# Reading a minibinder's interface with a cellulase

Target, a Hyphomicrobiales cellulase (possibly one domain of it): MSRDRAPLAAALVVATMLPAAAASAQDEPVVPPSTAQPGAQPAQAGKAASPGLVGKLGNDSAWRAYRSRFITDQGRVVDTANGQISHSEGQGYGMLLAVAAGDRISFERIWGWTRANLMVRGDELLAWRWSPDKRPAVGDMNNATDGDILVAWALTEAAEAWNEPSYRTAARRIAIEFGRKTILFRDPHGALLLPAVSGFSARERPDGPLINLSYWIFPAFPRLALVAPEYDWAALTRSGLALLRQSRFGPSNLPTEWISAKDAPHPATGFPPLFSYNAIRIPLYLVWAGLVRPDDLAPFQALWSGSDRERLPIVDTGDGRKVEWLTESGYLGLSALVACALDGTPFPEDARGDIGNQNYYPATLSLLALTAARMRYPSCLKS

Starting binder, 63 residues: DLESIFSFFKKFNNISDEKNPEKSFENIMDNFEKNAEKSGIPPPIFKDFRRYFYHRLQKFLKK

Backbone model:
Amino acid sequence: MSRDRAPLAAALVVATMLPAAAASAQDEPVVPPSTAQPGAQPAQAGKAASPGLVGKLGNDSAWRAYRSRFITDQGRVVDTANGQISHSEGQGYGMLLAVAAGDRISFERIWGWTRANLMVRGDELLAWRWSPDKRPAVGDMNNATDGDILVAWALTEAAEAWNEPSYRTAARRIAIEFGRKTILFRDPHGALLLPAVSGFSARERPDGPLINLSYWIFPAFPRLALVAPEYDWAALTRSGLALLRQSRFGPSNLPTEWISAKDAPHPATGFPPLFSYNAIRIPLYLVWAGLVRPDDLAPFQALWSGSDRERLPIVDTGDGRKVEWLTESGYLGLSALVACALDGTPFPEDARGDIGNQNYYPATLSLLALTAARMRYPSCLKS
Amino acid sequence: DLESIFSFFKKFNNISDEKNPEKSFENIMDNFEKNAEKSGIPPPIFKDFRRYFYHRLQKFLKK
């Protein structure tokens, strides 16, 4: 009777919520000791200036469908599979996609709503969540640093696209603030990006600092250098790649969502040891940034080139078990992008931006993957 | 807090029996987040917990 609900959901969440003794699979992986060979980065070949974003979505009907489904008239981006909330991630992606679509009017609406409703912390950063059914609608003043990066990046792109100094000024203020409050530039692992101002540092947690490698939005960093040249953004690129290479956990060589950088990187105790909703963005950002060294993408290619090409797995990294499946077609943009970057494989038809009745997150990832492919590998998008 | 975790799973596993399962989901997740925050879990990670469990809810409701 209750076969659909009880055993799988309970087993998965209990495994992720209780500190399980799965740490034996997270013993020190065989990591090459040669961290002193800096010139091995494949993304450095022939890279001149980082290109701008305007017009790179290249699919007006997909953008109109996305806008119609997920963006209110007031500029609020709605997470349809998350209680109809809005968050700094969604506002940042909505702004980024509006630039990629060349839609200044929608960009201004989304930015206007973001300023009025999320920039309520008393600094230049955004509160991470806004709930339509709550009073106050912002219940937690913490940021989520990936959202601040996305908004600053989108403003940088908009300033260039439309020659608008006020967007550049806002991008700079946000970038300086999250750099000052969430980047540990002198950590032994290199520049560390904290997921938020509060709750993740070594001072606040015995297992700190905690990181989330999907918060390394690699394609943003060279663009943010244009508005905040004071920070060593290349150091963030280097530390993110180095940490990813040290975070090949379990039999599948996958990073977890949450990682302790106390000593050698390891899955954060007390957190789900999953490759999941956040971590699937890592290969998207790598390819978008032109960081396509095959060894860095190999675990994702291996995971996503399996027999079930119509869905992407969530993985328990402790034993490599596929514990859930992402079945909305928008997620297939991620596997299509990796296959394109490594093998030149054309995007399948169902990864080309058909929004349909999908939820916010897979629809967003689909359009981001399409934009990245158009910027880096337009031949994969030929009919 | 083990008791809070068991309470969450019990309520979530019975959610398809609720009169308004989507509203009940929001209440269950709100209570879970409150208890997790008291235990030192920083709230920004709740974004993906809600996505995961809402995905499960949609499967249970057979839309």
């Amino acid at each position: 009777m209750s076969r659909d609900r009880a055993p799988l959901a309970a087993a998965l969440v209990v495994a992720t919520m209780l500190p399980a003794a799965a740490a034996s699979a997270q013993d020190e992986p065989v990591v090459p000791p040669s961290t002193a060979q800096p010139g091995a980065q494949p993304a450095q070949a022939g890279k001149a200036a980082s290109p701008g974003l305007v017009g790179k979505l290249g699919n007006d009907s997909a953008w109109r469908a996305y806008r119609s489904r997920f963006i209110t008239d007031q500029g609020r981006v709605v997470d349809t599979a998350n209680g109809q909330i809005s968050h700094s991630e969604g506002q940042g992606y909505g702004m980024l996609l509006a630039v990629a679509a060349g839609d200044r009017i929608s960009f201004e609406r989304i930015w206007g709503w973001t300023r009025a409703n999320l920039m309520v912390r008393g600094d230049e950063l955004l509160a991470w969540r806004w709930s339509p059914d709550k009073r106050p609608a912002v219940g937690d003043m913490n940021n989520a640093t990936d959202g601040d990066i996305l908004v600053a990046w989108a403003l940088t792109e908009a300033a260039e696209a439309w020659n608008e100094p006020s967007y550049r000024t806002a991008a700079r203020r946000i970038a300086i603030e999250f750099g000052r409050k969430t980047i540990l530039f002198r950590d032994p692992h290199g520049a560390l990006l904290l997921p938020a101002v509060s709750g993740f540092s070594a001072r606040e947690r015995p297992d700190g600092p905690l990181i989330n490698l999907s918060y390394w939005i690699f394609p943003a960093f060279p663009r943010l250098a244009l508005v905040a040249p004071e920070y060593d953004w290349a150091a963030l690129t280097r530390s993110g790649l180095a940490l990813l290479r040290q975070s090949r956990f379990g039999p599948s060589n996958l990073p977890t969502e949450w990682i302790s950088a106390k000593d050698a990187p390891h899955p954060a105790t007390g957190f789900p040891p999953l490759f999941s909703y956040n971590a699937i963005r890592i290969p998207l950002y790598l390819v978008w940034a032109g960081l396509v060294r095959p060894d860095d993408l190999a675990p994702f290619q291996a995971l996503w080139s399996g027999s079930d090409r119509e869905r992407l797995p969530i993985v328990d990294t402790g034993d490599g078990r596929k514990v859930e499946w992402l079945t909305e077609s928008g997620y297939l943009g991620l596997s299509a992008l990796v296959a394109c970057a490594l093998d030149g494989t054309p995007f399948p038809e169902d990864a080309r931006g058909d929004i349909g009745n999908q939820n916010y997150y897979p629809a967003t990832l689909s359009l981001l993957a399409l934009t990245a492919a158009r910027m880096r590998y337009p031949s994969c998008l030929k009919s | 807090d083990l008791e809070s975790i068991f309470s969450f799973f019990k309520k979530f596993n019975n959610i398809s029996d609720e009169k308004n399962p989507e509203k009940s989901f929001e209440n269950i997740m709100d209570n879970f987040e409150k208890n997790a925050e008291k235990s030192g879990i920083p709230p920004p990670i709740f974004k993906d917990f809600r996505r995961y469990f809402y995905h499960r809810l949609q499967k249970f409701l057979k839309k």

The binder meets the target mainly through its third helix and the loop leading into it. The site includes aromatic target residues such as Trp128, Phe200 and Tyr277, and acidic ones such as Asp79, Glu89 and Glu324. All structures here are predicted, and every binding outcome is computed from them rather than measured. Each mutant is made from, and compared with, the current lead, initially the starting binder.

## The flank of the interface

What happens with tyrosine in place of the binder's Phe60, a helix 3 residue with no steady target contact?

Prediction: Binding is about the same, and Phe60 stays. Tyrosine also makes no lasting contact, so its hydroxyl apparently finds no partner.

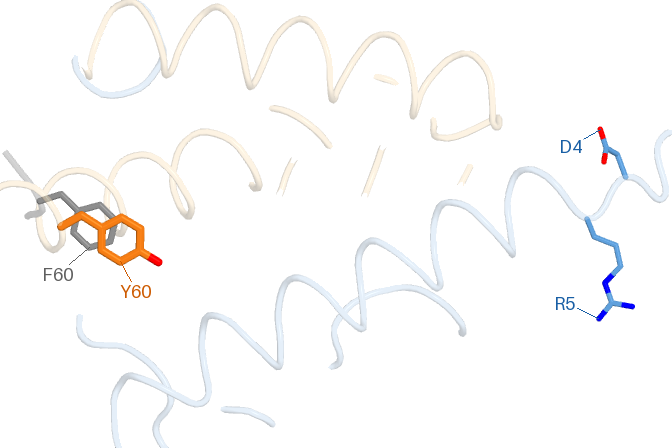
Tyrosine in place of Phe60 near target Asp4 and Arg5, with the old side chain gray, the new one orange and target residues blue. Here and below, any dashes link polar atoms that lie close in one sampled model; the text follows the consensus of the predictions, so the two can differ.

In helix 1, Phe9 rests against the target's Ala10 and Val14. How does methionine fare in its place?

Prediction: There is little change, and the mutation is not kept. Methionine touches target Ala11 instead, while binder Arg56 gains contact with Ala6. One modest hydrophobic contact seems to replace another.

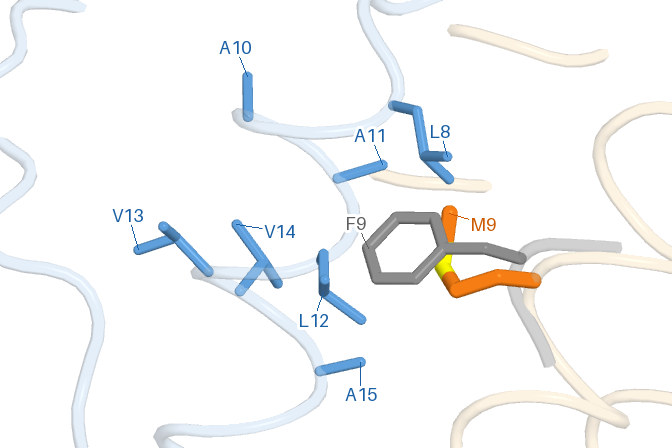
Methionine in place of Phe9, with target Ala10, Ala11 and Val14.

## Helix 3 and its entry loop

Pro44, near the start of helix 3, lies against target Trp128 and Asn142. What does leucine in place of Pro44 do?

Prediction: This mutant is predicted to bind far better and becomes the current lead. Leucine keeps Trp128 and reaches target Ala144, Pro195 and Phe200. The binder shifts, and its Lys47 loses a salt bridge to Asp146. The longer, branched side chain probably fills a hydrophobic pocket that proline's compact ring could not, outweighing that loss.

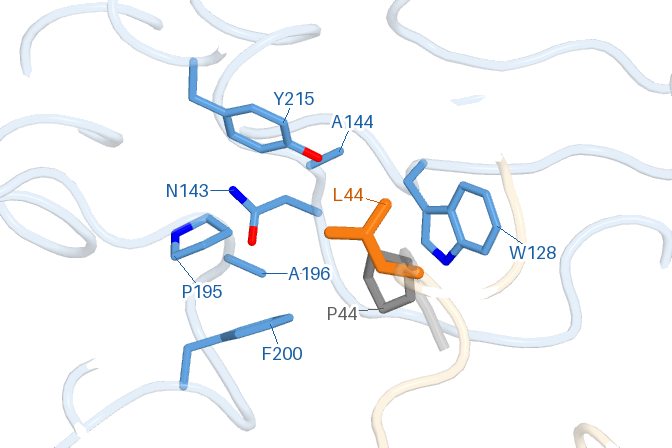
Leucine in place of Pro44, among target Trp128, Ala144, Pro195 and Phe200.

Next door, Pro43 touches target Asp140. What about alanine in place of Pro43?

Prediction: The two designs are roughly level, so proline remains. Alanine only grazes target Trp128, Arg129 and Asp140, and binder Glu37 comes near the like-charged Asp140. The proline's contact appears to contribute little.

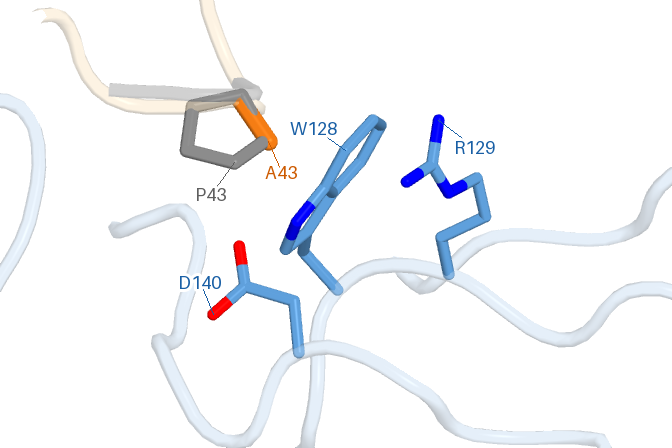
Alanine in place of Pro43, beside target Trp128, Arg129 and Asp140.

Arg51 forms salt bridges with target Asp79 and Glu89, hydrogen-bonds to His87, and lies against Tyr277 and Tyr361. How does phenylalanine in place of Arg51 compare?

Prediction: It is predicted to bind far worse and is discarded. The binder moves, and the ring retains only Tyr277. Arginine can both pair with acids and lie against aromatic rings; phenylalanine offers no charge or hydrogen-bond donor, which likely explains the drop.

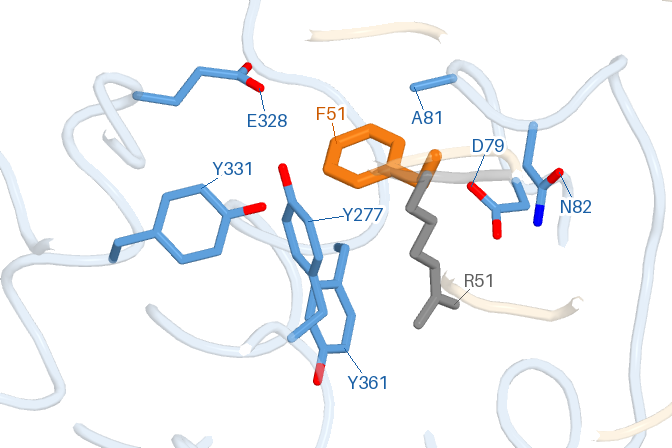
Phenylalanine in place of Arg51, with target Asp79, Tyr277 and Tyr361.

In the current lead, Phe49 sits against target Pro272. What follows from histidine in place of Phe49?

Prediction: The mutant is predicted to bind worse, so Phe49 stays. Histidine just brushes target Phe271 and Pro272. Binder Asp48 gains packing against Asn278, but Pro43 loses Asp140. A smaller, more polar ring probably suits this nonpolar surface less well.

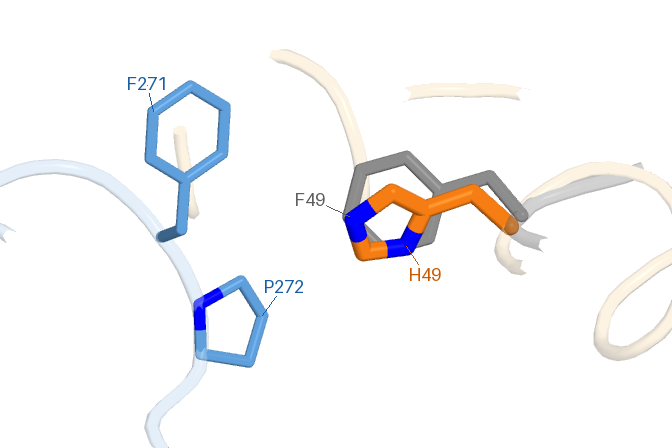
Histidine in place of Phe49, next to target Phe271 and Pro272.

Asp48 hydrogen-bonds to target Asn278 and sits close to the similarly charged Glu257. What is the effect of alanine in place of Asp48?

Prediction: The alanine mutant is predicted to bind better and takes over as the current lead. Alanine makes only glancing contact with target Glu257, Tyr277 and Asn278. As the binder resettles, its Leu44 reaches Tyr215 and its Phe49 leaves Pro272. Relief of charge repulsion, perhaps helped by alanine's preference for helices, seems worth more than the hydrogen bond.

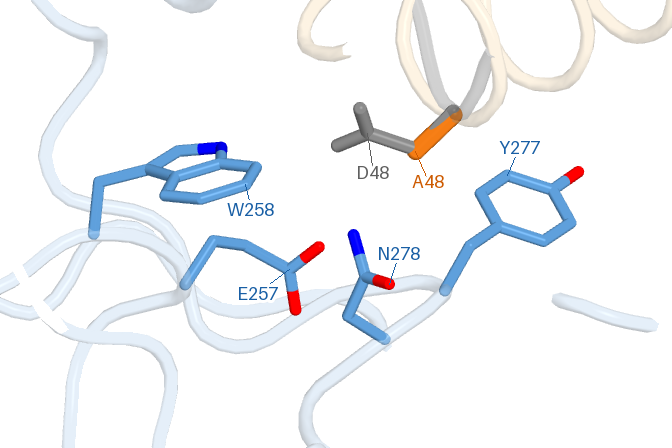
Alanine in place of Asp48, near target Glu257, Tyr277 and Asn278.

In the loop, the backbone of Gly40 hydrogen-bonds to target Arg205. What happens with glutamine in place of Gly40?

Prediction: Predicted binding is worse, and glycine is retained. The hydrogen bond survives, but the binder shifts and its Pro43 loses Asp140. The contacts do not clearly explain the result; the loop may need a backbone shape that glycine adopts more easily.

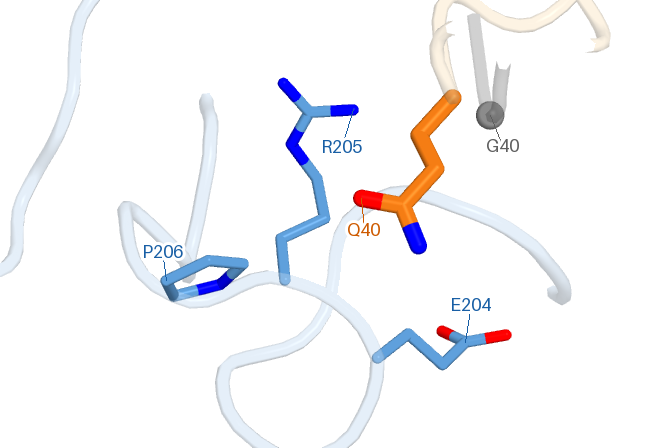
Glutamine in place of Gly40, with target Glu204, Arg205 and Pro206.

## Aromatic side chains of helices 1 and 3

Phe6, in helix 1, has no consistent contact with the target. What does serine in place of Phe6 do?

Prediction: It makes little difference and is not adopted. Serine also stays clear of the target, which suggests this position has little direct role in the interface.

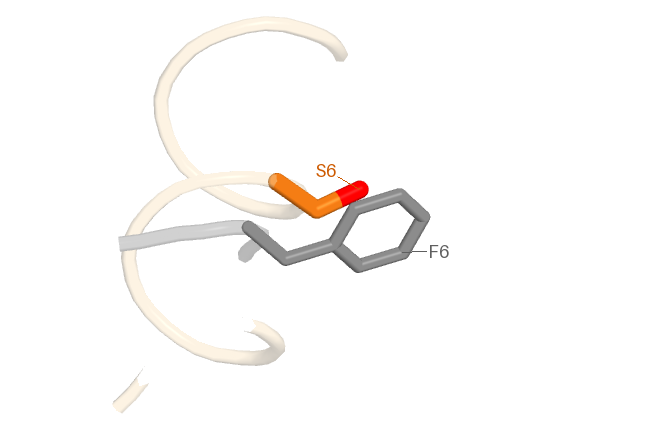
Serine in place of Phe6, with no target residue close enough to draw.

Phe9 has no steady target contact in the current lead. How does tyrosine fare in its place?

Prediction: Binding is again much the same, and the current lead stands. The binder's position changes, but tyrosine finds no regular partner. Together with the methionine mutant, this suggests a tolerant position.

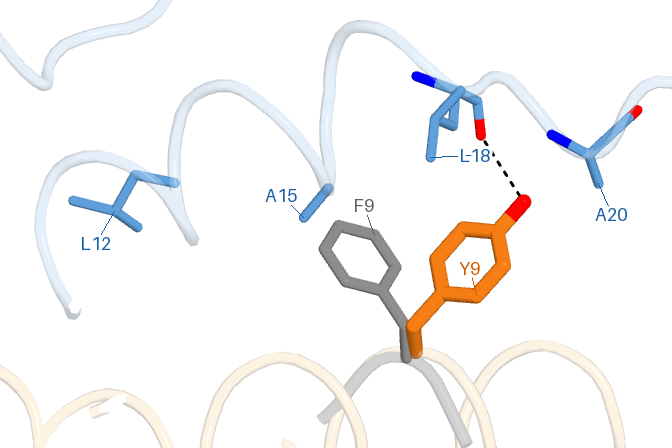
Tyrosine in place of Phe9, near target Leu12, Ala15 and Leu18.

Tyr52, in helix 3, lies against target Tyr277, Ile314 and Glu324. What about phenylalanine in place of Tyr52?

Prediction: The mutant is about even with the current lead, which keeps its tyrosine. Phenylalanine preserves those contacts and adds target Val13. The ring probably does the packing, with little need for the hydroxyl.

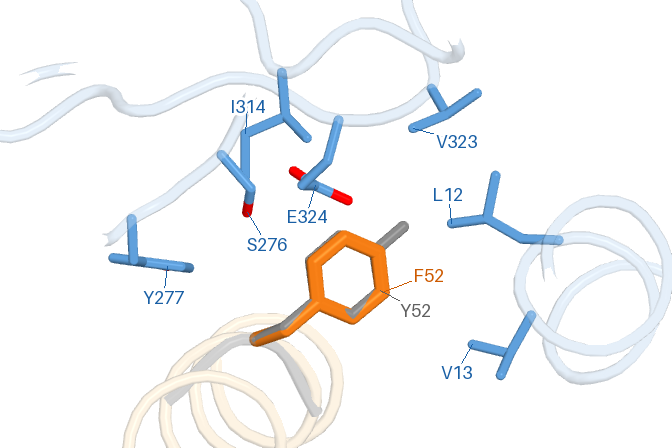
Phenylalanine in place of Tyr52, with target Val13, Tyr277, Ile314 and Glu324.

## Around Trp128 and Phe200, and out to helix 1

Lys47 forms a salt bridge with target Glu89, lies along His87 and Trp128, and makes a backbone hydrogen bond to Asn82. What follows from valine in place of Lys47?

Prediction: Valine is predicted to bind worse and is dropped. It keeps only Trp128, and the binder shifts. Binder Leu44 trades Pro195 and Tyr215 for Trp258, Phe49 regains Pro272, and Arg51 loses its hydrogen bond to His87. A short, uncharged side chain cannot pair with Glu89, and that loss plausibly unsettles its neighbours.

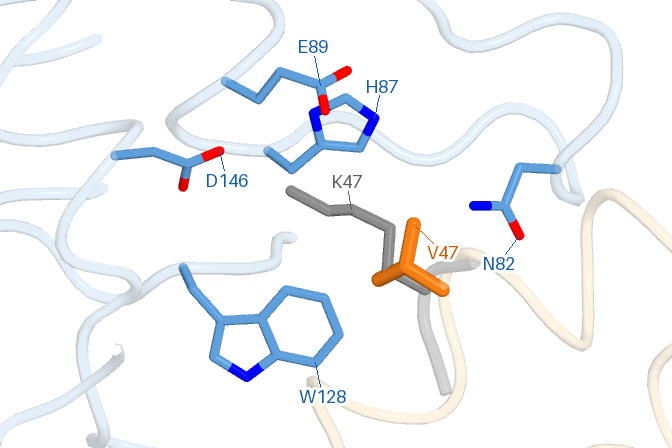
Valine in place of Lys47, with target Asn82, His87, Glu89 and Trp128.

The loop residue Pro42 rests on target Gly199 and Phe200. How does aspartate in place of Pro42 compare?

Prediction: This mutant is predicted to bind worse, so proline stays. Aspartate touches only Phe200. The shifted binder gains a hydrogen bond from Arg56 to the target's Val323 backbone, but its Gly40 loses Arg205, Pro43 loses Asp140 and Ile45 loses Phe200. Proline likely supplies both a nonpolar face and a rigidity that positions the loop.

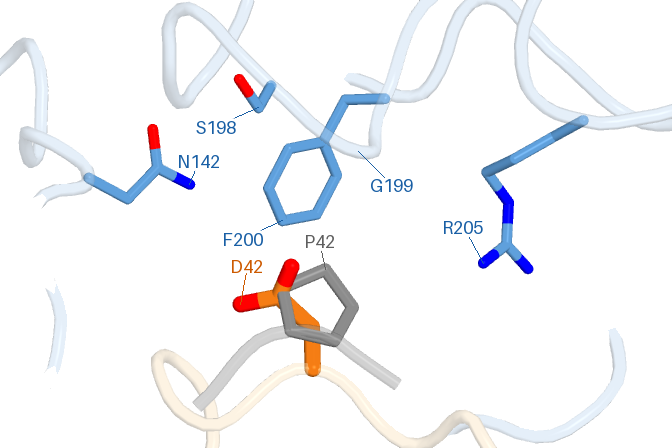
Aspartate in place of Pro42, near target Gly199, Phe200 and Arg205.

Leu2, in helix 1, touched target Leu18 at the outset but has no steady contact in the current lead. What does isoleucine in its place do?

Prediction: Binding is essentially unchanged, and Leu2 remains. Isoleucine forms no lasting contact either, so the difference in branching probably matters little.

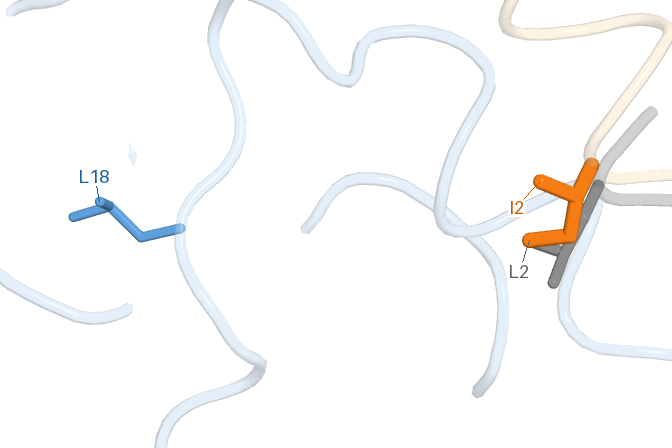
Isoleucine in place of Leu2, near target Leu18.

## The resulting interface

The best design overall: DLESIFSFFKKFNNISDEKNPEKSFENIMDNFEKNAEKSGIPPLIFKAFRRYFYHRLQKFLKK

It carries leucine in place of Pro44 and alanine in place of Asp48. It is predicted to bind far better than the starting binder, and its interface is modelled with confidence.

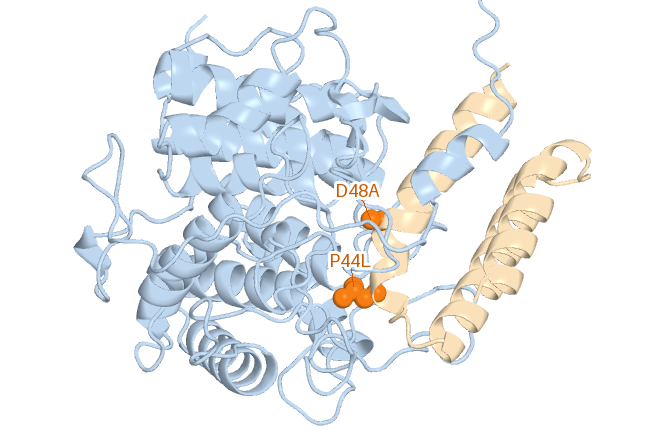
The final complex, with the target pale blue, the binder pale orange and the changed side chains as orange spheres.

## What this target wants

The predictions favor an interface carried by helix 3. Binder position 44 wants a hydrophobic side chain such as leucine, long enough to reach among target Trp128, Pro195 and Phe200. Arg51 and Lys47 supply long, positive side chains for the acidic patch, with both meeting Glu89 and the arginine also meeting Asp79. Position 48, near target Glu257, does better with small, neutral alanine than with aspartate.

Around these, the predictions favor phenylalanine over histidine at 49, either tyrosine or phenylalanine at 52, and Gly40 and Pro42 in the loop. Binder Ile45 adds hydrophobic packing, and His55, Arg56 and Lys59 engage target Glu324, though none of these is tested by mutation. Positions 2, 6, 9, 43 and 60 tolerate the mutations tried without a clear gain.

The changes to avoid, by these predictions, are placing negative charge beside Glu257, trading Lys47 or Arg51 for hydrophobic residues, and replacing the loop's glycine or proline with polar side chains.